The target is a DUF503 domain-containing protein from Bacillota.

Target sequence: MIVYAECEYFIPTAHSLKEKRAVLQRMLTRTKQKYNVSIAEIDHQNTWQRVRLGIVTIASSREAADRELTNALHYLASNPQWEELNIWRDYV

Starting antibody Fv, with heavy (HC) and light (LC) chains each numbered sequentially: VH: EVQLVESGGGLVQPGRSLRLSCTASGFTLSITPMDWVRQAPGKGLEWVAEILPGIPEPHTEYAESVKGRFTISRDDSKSIVYLQMNSLRTEDTALYYCTRFSLTKVPDQWLKDMGVWGKGTTVTVSS VL: DIQMTQSPSSVSASVGDRVTITCRASQSVITYRNWYQQKPGKAPKLLIYKTSNLHSGVPSRFSGSGSGTDFTLTISSLQPEDFASYFCQQYFRSKWTFGGGTKVEME

Co-folded model of the target and the binder:
């Protein structure tokens, strides 16, 4: 069972691509280490203050996949260097 | 003081072009997202476009109703945001506001809103 | 795209009345949802941010709530200065969307 989500973040203190990428890469690395997910930036790659991520997981049941994805999304939202703009989910 | 002053509105015929300017003062435009919002006479608010800071090309977003016809741009050295409006239609008639994407730090979160608005400039598209 | 339906489009009310305004999004999303007040000839002013939080200086008679597809603005006891137009707003997939507006008029 596969669950997919997109989420968008705002980084108010990022005034260069270097500053944005430092925040983003740390969060991508940590999220992949903590959760069974595949995650990548899918838009805004050259924008200082916006991040759009695609995140997906697979598990033996929809409930287990959705639980793992939800935990990863909560972790991403806990980052004090950015603010969540939106999340939406798609069930594949 | 933070101030936004719009200019460039006027009466134009359908199919023509017009460029609006928004002069910003009291804050650093080059690190600030900026938006255009319009309001037709007696009608509600409609978001038009947003431009984010960035080099070499700032990110832009448009409402579907204007995509392909309008272009938002910025000149950070002059502290001006522009809205180039091409192929104007009668339904583009509105008061056009320039707004600043406001981000205010409060305890434990960042507020997101359109907190600073100009007074607007009127665009009338008619024969 | 997410469509927003704001209702009612207008309401006639008296001072002291409870007024409720609802916005419904076409999809259930987790997003930033705000409410604005606009008086004639003036730019909008922020009342409620992030669904239920009062902006600084906004009287406690204003409240916001909602989840999923629906969110509401409530004025618990209408005051003379509250006759105005009200707009909901949300952010989704890099775009802002406003509701169609609600005009609150004296009965």
């Amino acid at each position: 069972m596969i669950v997919y989500a997109e989420c968008e973040y705002f980084i108010p203190t990022a005034h260069s691509l270097k500053e944005k990428r430092a925040v983003l890469q740390r969060m991508l690395t940590r999220t992949k280490q903590k959760y069974n997910v595949s995650i990548a930036e899918i838009d805004h790659q050259n924008t200082w203050q916006r991040v759009r991520l695609g995140i997906v997981t697979i598990a033996s049941s929809r409930e287990a996949a959705d639980r793992e994805l939800t935990n990863a999304l909560h972790y991403l939202a806990s980052n004090p260097q950015w603010e969540e703009l939106n999340i939406w989910r798609d069930y594949v | 003081e933070v101030q936004l002053v719009e200019s460039g509105g006027g009466l134009v015929q359908p199919g023509r072009s017009l460029r609006l300017s928004c002069t910003a003062s009291g804050f650093t435009l080059s690190i600030t997202p900026m938006d255009w919002v319009r309001q037709a006479p007696g009608k509600g608010l409609e978001w038009v476009a947003e431009i984010l800071p960035g080099i070499p090309e700032p990110h832009t977003e448009y409402a579907e109703s204007v995509k392909g016809r309008f272009t938002i741009s910025r000149d950070d050295s002059k502290s001006i945001v522009y809205l180039q409006m091409n192929s104007l239609r009668t339904e583009d008639t509105a008061l056009y506001y320039c707004t600043r994407f406001s981000l205010t730090k409060v305890p434990d979160q960042w507020l997101k809103d359109m907190g600073v608005w100009g007074k607007g400039t009127t665009v009338t598209v008619s024969s | 795209d997410i469509q927003m339906t704001q209702s009612p489009s207008s309401v006639s009310a008296s001072v002291g009345d409870r007024v409720t305004i609802t916005c419904r999004a076409s999809q259930s999303v987790i997003t930033y949802r705000n409410w604005y007040q606009q008086k004639p000839g003036k730019a909008p002013k922020l009342l409620i941010y992030k669904t239920s939080n009062l902006h600084s200086g906004v009287p406690s008679r204003f409240s916001g709530s909602g989840s999923g597809t629906d969110f509401t603005l409530t004025i618990s006891s209408l005051q003379p200065e509250d006759f105005a137009s009200y707009f909901c707003q949300q952010y989704f997939r890099s775009k802002w969307t406003f509701g169609g507006g609600t005009k609150v008029e004296m009965e």

All structures and binding effects described here are predicted by computation, and none has been measured in a laboratory.

What happens on mutating HC phenylalanine 101 to alanine in CDR-H3? The variant ranks worse than the starting design. HC Phe101 rests against target Phe10, whereas with alanine the complex cannot be modelled with confidence. A methyl group is probably too small to replace the ring's nonpolar surface.

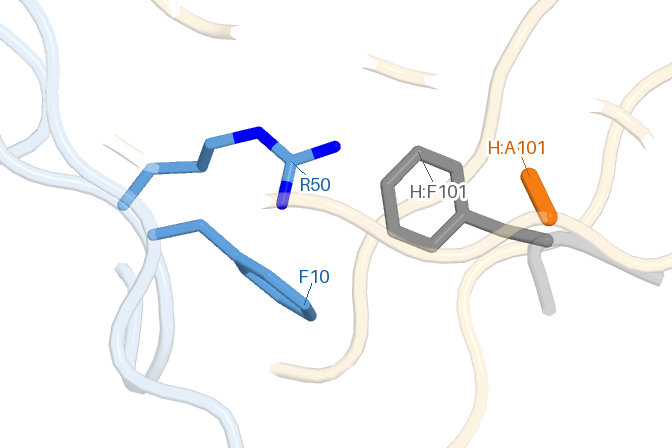
HC phenylalanine 101 to alanine on the earlier pose, with the old side chain gray, the new one orange, and target Phe10 and Arg50 blue. These views use one predicted model apiece and draw its polar contacts as dashes; a bond that most other predictions lack is treated as absent in the text.

How does a variant combining HC histidine 59 to glutamine and LC serine 94 to lysine fare? Predicted binding is reduced. HC His59, in CDR-H2, hydrogen-bonds to target His44 and lies against His44 and Thr47. LC Ser94, in CDR-L3, hydrogen-bonds to target Glu8 and His44. The variant has no reliable pose, and either mutation could have disturbed this polar network.

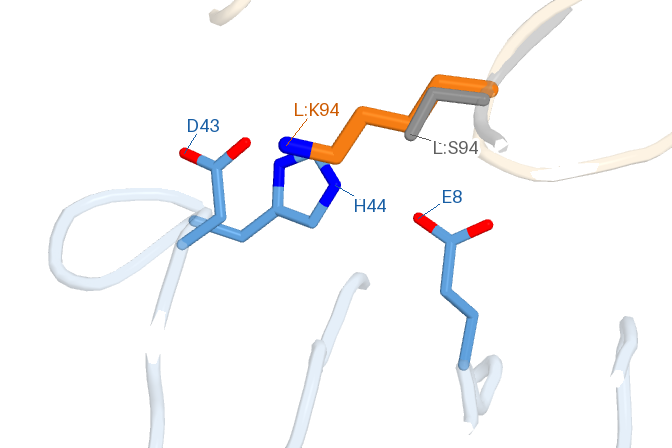
LC serine 94 to lysine on the earlier pose, with target Glu8, Asp43 and His44.

What comes of pairing HC isoleucine 55 to leucine with LC valine 29 to isoleucine? Predicted affinity falls. HC Ile55, in CDR-H2, contacts target Trp48, and LC Val29, in CDR-L1, contacts target Trp88. Both replacements stay hydrophobic, so shape may matter, but their placement is uncertain and their effects cannot be separated.

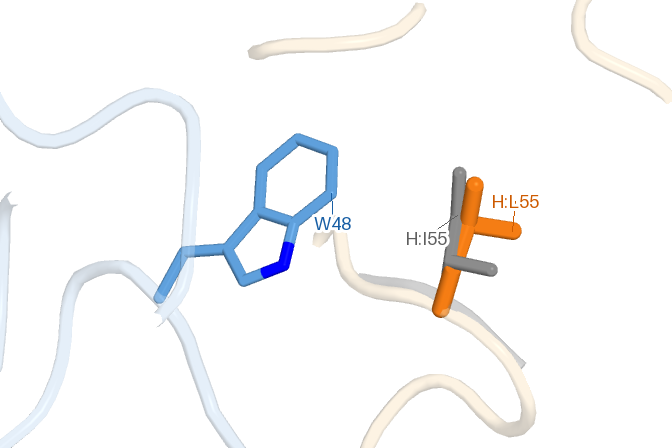
HC isoleucine 55 to leucine beside target Trp48.

What if CDR-H3 takes both HC phenylalanine 101 to leucine and HC tryptophan 110 to phenylalanine? The pair ranks worse. The original rings meet target Phe10 and Pro12, respectively. Smaller side chains may cover that patch less well, though there is no dependable structure to show it or to single out either mutation.

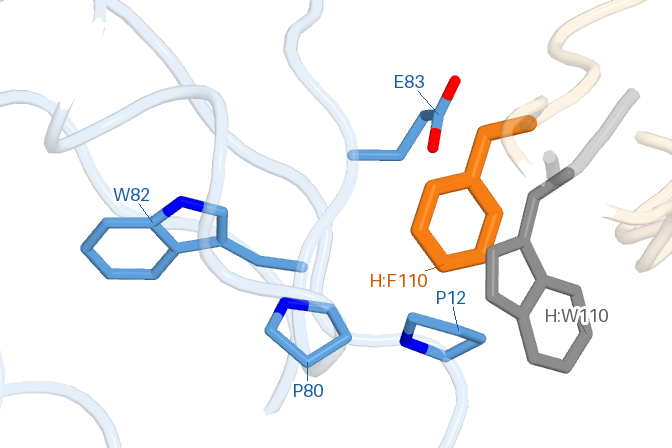
HC tryptophan 110 to phenylalanine on the earlier pose, with target Pro12, Pro80, Trp82 and Glu83.

What is the effect of LC arginine 93 to alanine in CDR-L3? It reduces predicted binding. LC Arg93 forms a salt bridge with target Glu6, lies against Arg52 and Trp88, and hydrogen-bonds through its backbone to Glu8. Alanine removes a like charge near target Arg52, but losing the long side chain's contacts presumably costs more. The resulting pose is uncertain.

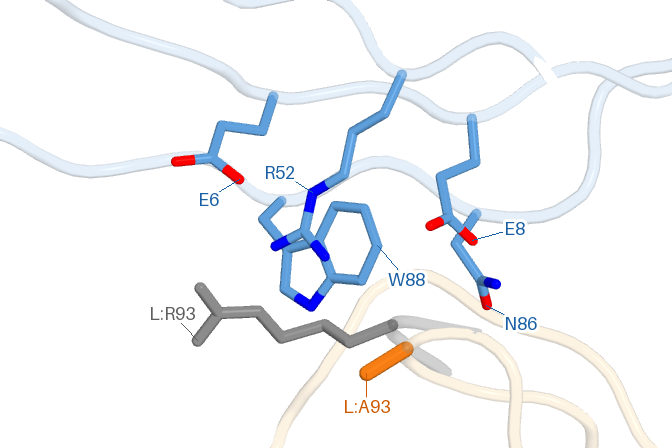
LC arginine 93 to alanine among target Glu6, Glu8, Arg52, Asn86 and Trp88.

How does HC glutamate 50 to tyrosine, in CDR-H2, compare? Predicted affinity falls. HC Glu50 makes a salt bridge with target Arg50, which a neutral ring cannot reproduce. With no trustworthy model of the variant, both lost charge and added bulk are plausible causes.

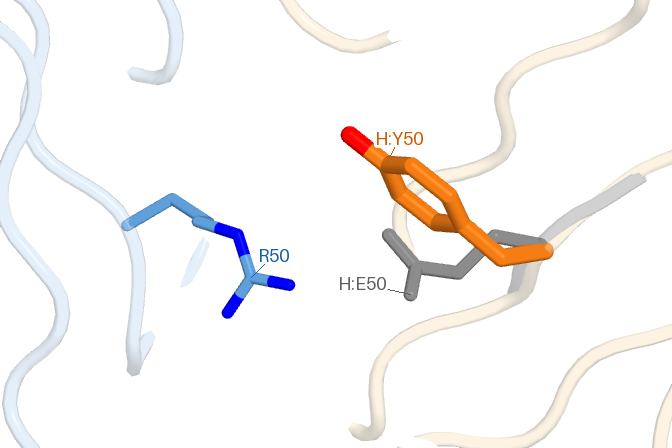
HC glutamate 50 to tyrosine on the earlier pose, with target Arg50.

Where does LC phenylalanine 92 to valine, in CDR-L3, rank? It ranks worse. The phenyl ring lies against Asn86 and Trp88 on a target strand. Short, branched valine probably cannot cover the same surface, although its contacts cannot be assigned reliably.

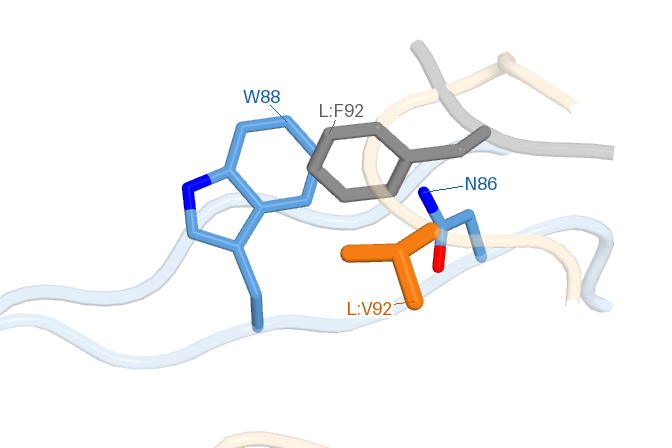
LC phenylalanine 92 to valine beside target Asn86 and Trp88.

What follows from HC phenylalanine 101 to arginine? Predicted binding is reduced, so the starting design remains the current lead. The ring that met target Phe10 gives way to a flexible cation near target Arg50, and no convincing pose emerges. Together with the alanine result, this suggests a preference for a large nonpolar side chain.

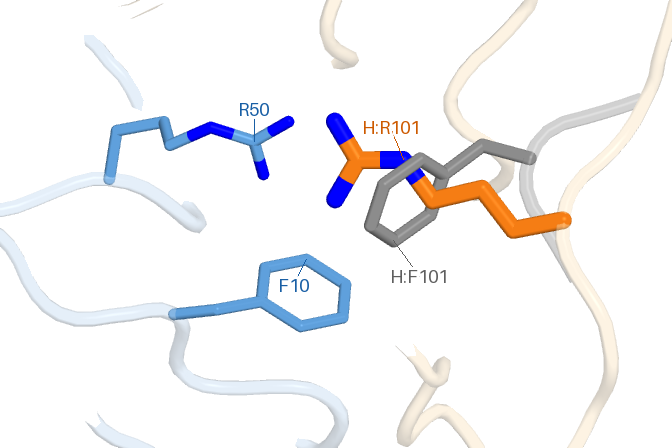
HC phenylalanine 101 to arginine on the earlier pose, with target Phe10 and Arg50.

What happens when HC leucine 103 to tyrosine accompanies LC threonine 31 to serine? The variant ranks far better and becomes the current lead, carrying both mutations forward. In CDR-H3, HC Tyr103 keeps leucine's contact with target Phe10, now ring against ring. In CDR-L1, LC Thr31 hydrogen-bonded to the backbone of target Leu85, whereas serine bonds to Asn86. Elsewhere, HC Trp110 loses touch with target Pro12, and LC Arg93 loses its salt bridge to target Glu6. Aromatic packing or the relocated hydrogen bond may outweigh these losses, but the gain can be credited only to the pair.

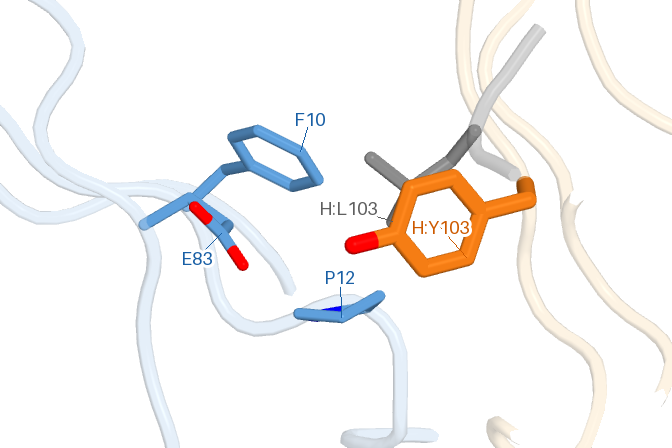
HC leucine 103 to tyrosine with target Phe10, Pro12 and Glu83.

How does this lead respond to LC phenylalanine 92 to methionine? Predicted affinity falls sharply. Methionine still touches target Asn86 but gives up Trp88. As with valine, the likely lesson is that hydrophobicity alone does not replace a flat ring beside the target's indole.

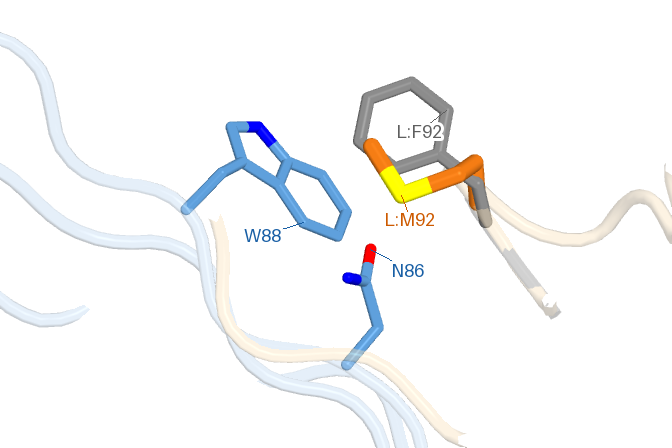
LC phenylalanine 92 to methionine beside target Asn86 and Trp88.

What does HC glycine 54 to threonine do in CDR-H2? Predicted binding is greatly reduced. HC Gly54 only grazes target Asn46, Thr47 and Trp48, and the variant has no settled pose. The loop may need glycine's backbone freedom, or there may be no room for a branched side chain.

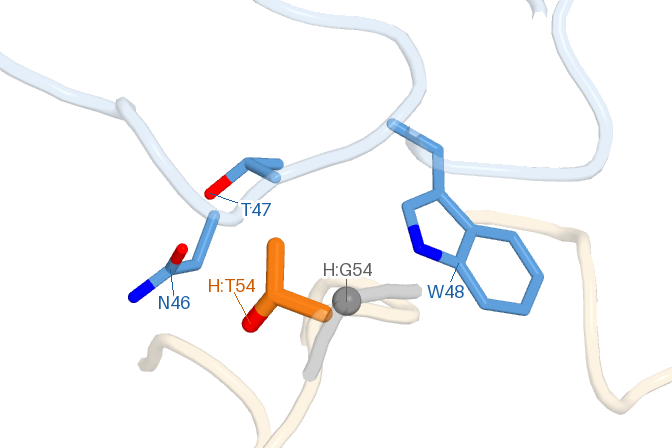
HC glycine 54 to threonine on the earlier pose, with target Asn46, Thr47 and Trp48.

And what of HC glycine 54 to tyrosine? It too ranks far worse. A ring might in principle build on glycine's faint contact with target Trp48, but the binder cannot be placed with confidence. Similar results from such different side chains suggest that having none is what suits this position.

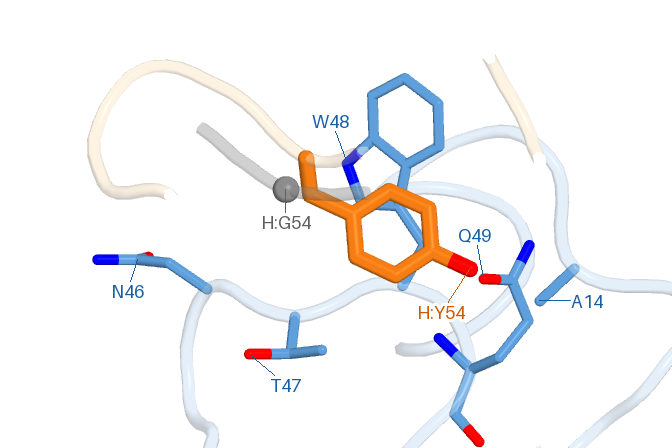
HC glycine 54 to tyrosine on the earlier pose, with target Ala14, Asn46, Thr47, Trp48 and Gln49.

What results from LC serine 94 to threonine? Predicted affinity falls steeply. Serine's hydrogen bonds to target Glu8 and His44 vanish, threonine leans on target Arg50 instead, and the binder shifts. New contacts form, including HC Trp110 with target Pro12, while HC Ile31, Leu52 and His59 lose interactions with target Gln49, Thr47 and His44, respectively. The added methyl group probably does not fit the polar site that serine occupies.

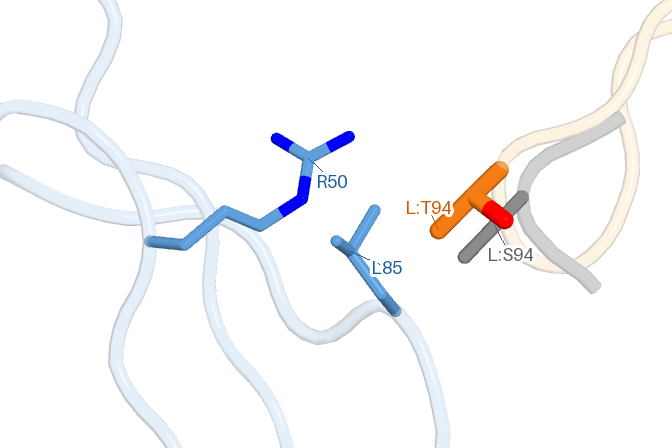
LC serine 94 to threonine, with the old binder laid onto the new pose beside target Arg50 and Leu85.

How does HC proline 33 to isoleucine, in CDR-H1, fare? The variant ranks far worse. In the current lead, HC Pro33 merely brushes target Gln49 and Arg50, and isoleucine yields no reliable pose. The contacts do not explain so large a loss, though proline may help hold the loop's shape.

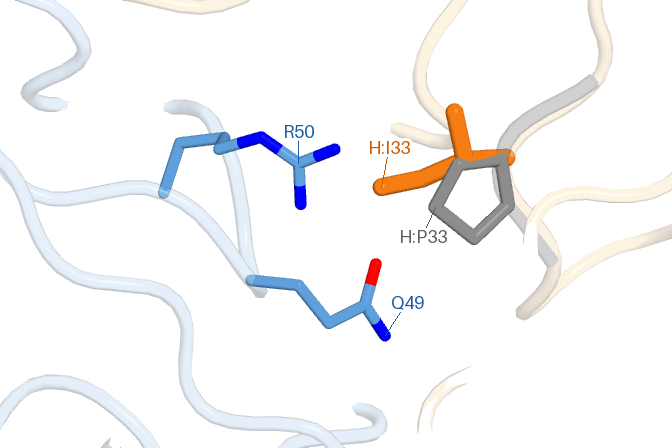
HC proline 33 to isoleucine on the earlier pose, with target Gln49 and Arg50.

What is the effect of HC isoleucine 55 to glutamate? Predicted binding is improved, and the mutation joins the current lead. Isoleucine lay against target Trp48 and hydrogen-bonded through its backbone to Asn46. Glutamate keeps that packing and the backbone-to-backbone bond, touches target Leu17, and adds hydrogen bonds to Trp48 and the Leu17 backbone. Its methylene groups seem to supply the nonpolar contact, while its carboxylate accepts hydrogen bonds that a hydrocarbon cannot.

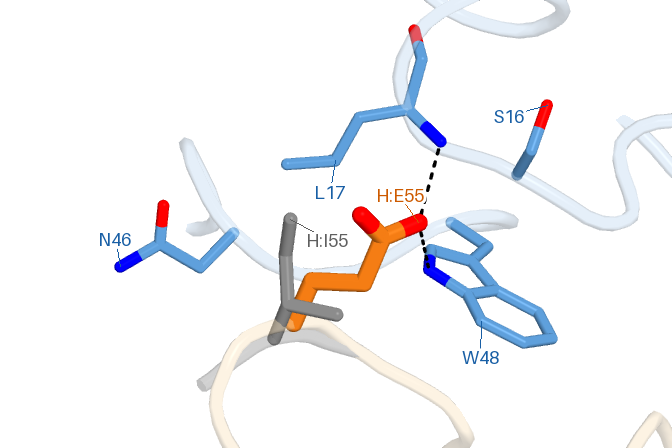
HC isoleucine 55 to glutamate among target Ser16, Leu17, Asn46 and Trp48.

What comes of HC proline 53 to tyrosine together with LC glutamine 27 to isoleucine? Predicted binding is strongly reduced. HC Pro53, in CDR-H2, sits against target Trp48, and their backbones share a hydrogen bond. LC Gln27, in CDR-L1, has no lasting contact with the target. That makes the proline the likelier cause, but the pose is uncertain and neither mutation is tested alone.

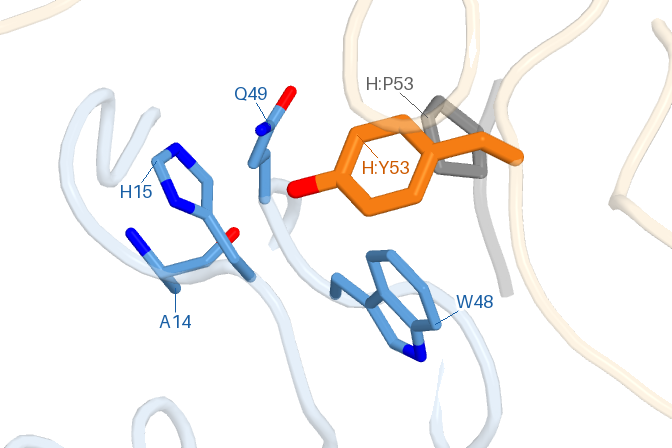
HC proline 53 to tyrosine on the earlier pose, with target Ala14, His15, Trp48 and Gln49.

Where does HC lysine 112 to isoleucine, in CDR-H3, rank? It ranks better and is carried forward. HC Lys112 formed a salt bridge with target Glu83 in the starting design, but has no persistent target contact by this stage. Isoleucine nestles against target Phe10 and Glu83. Nearby, HC Phe101 gains packing with target Phe10 and Arg50, and HC Tyr103 gains a hydrogen bond to target Gln49. In exchange, HC Ile31 loses its backbone bond to that glutamine, and HC His59 loses its hydrogen bond to target His44 and its contact with Thr47. A fuller hydrophobic cluster around target Phe10 plausibly accounts for the net gain.

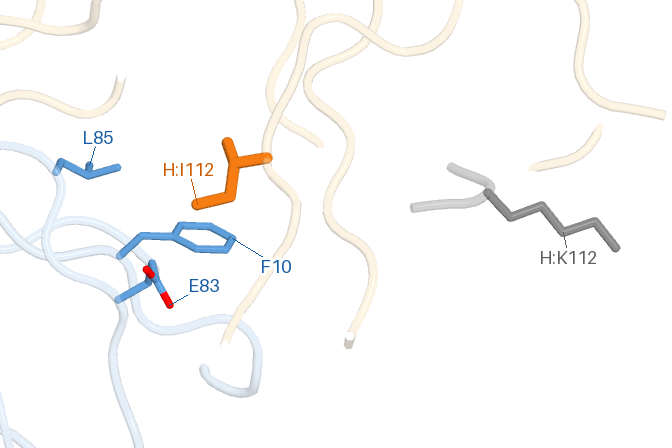
HC lysine 112 to isoleucine, with the old binder laid onto the new pose beside target Phe10, Glu83 and Leu85.

How does HC isoleucine 112 to leucine compare? Predicted binding is essentially unchanged, and the current lead keeps isoleucine. Leucine likewise meets target Phe10 and Glu83. HC Phe101 loses contact with target Arg50 and LC Tyr91 loses a backbone hydrogen bond to target Asn86, at no evident cost. Either branching pattern appears acceptable here.

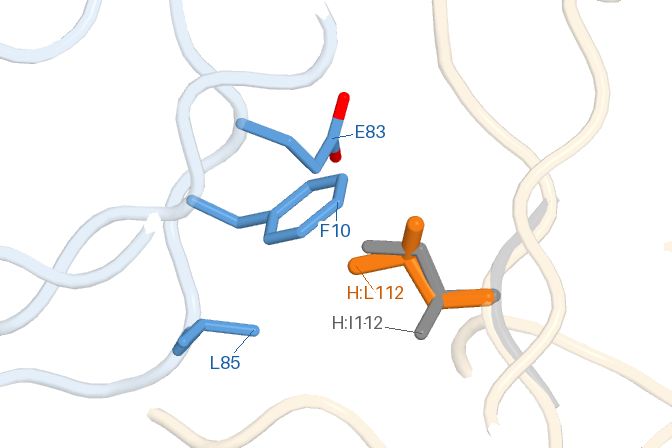
HC isoleucine 112 to leucine with target Phe10, Glu83 and Leu85.

The best design overall ranks far better than the start and has a confidently predicted interface. It carries HC isoleucine 55 to glutamate, HC leucine 103 to tyrosine, HC lysine 112 to isoleucine and LC threonine 31 to serine.

Final sequence: VH: EVQLVESGGGLVQPGRSLRLSCTASGFTLSITPMDWVRQAPGKGLEWVAEILPGEPEPHTEYAESVKGRFTISRDDSKSIVYLQMNSLRTEDTALYYCTRFSYTKVPDQWLIDMGVWGKGTTVTVSS VL: DIQMTQSPSSVSASVGDRVTITCRASQSVISYRNWYQQKPGKAPKLLIYKTSNLHSGVPSRFSGSGSGTDFTLTISSLQPEDFASYFCQQYFRSKWTFGGGTKVEME

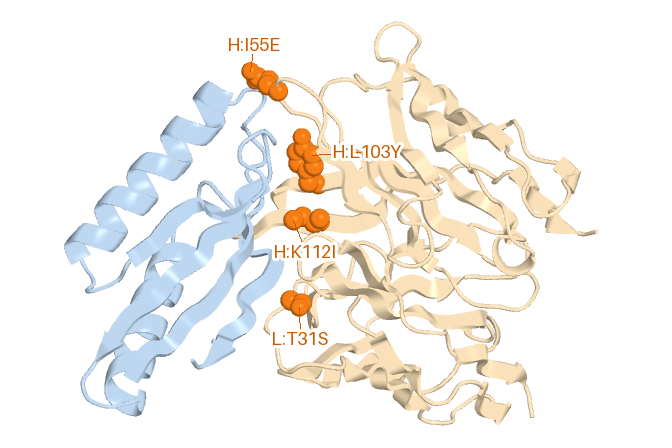
The whole final complex, with the target pale blue, the binder pale orange, and side chains that differ from the start as orange spheres.

Against this target, the predictions favor an aromatic and aliphatic CDR-H3 over target Phe10 and Pro12: HC Phe101, Tyr103 and Trp110, with isoleucine or leucine at HC 112. The support for HC Tyr103 comes only in combination with LC Ser31. Around the target's Trp48 loop, they favor HC Pro53 and Gly54 followed by HC Glu55, which both packs and accepts hydrogen bonds. Target Arg50 is met by the negative charge of HC Glu50 and a hydrogen bond from LC Tyr91.

Along the target's strands, the models pair the backbones of LC Ile30 and Tyr32 with target Ile87 and Leu85, and LC Lys50 forms a salt bridge with target Glu83. They favor an aromatic ring at LC 92 and a long arginine at LC 93 against target Trp88, plus a small serine at LC 94 to bond with target Glu8 and His44.

The predictions disfavor giving up the rings at HC 101 and LC 92, replacing the acid at HC 50 with a bulky neutral residue, and enlarging HC Gly54 or LC Ser94. They also argue for keeping HC Pro33 and, less certainly, HC Pro53, since prolines and glycines may shape the loops that present the other contacts.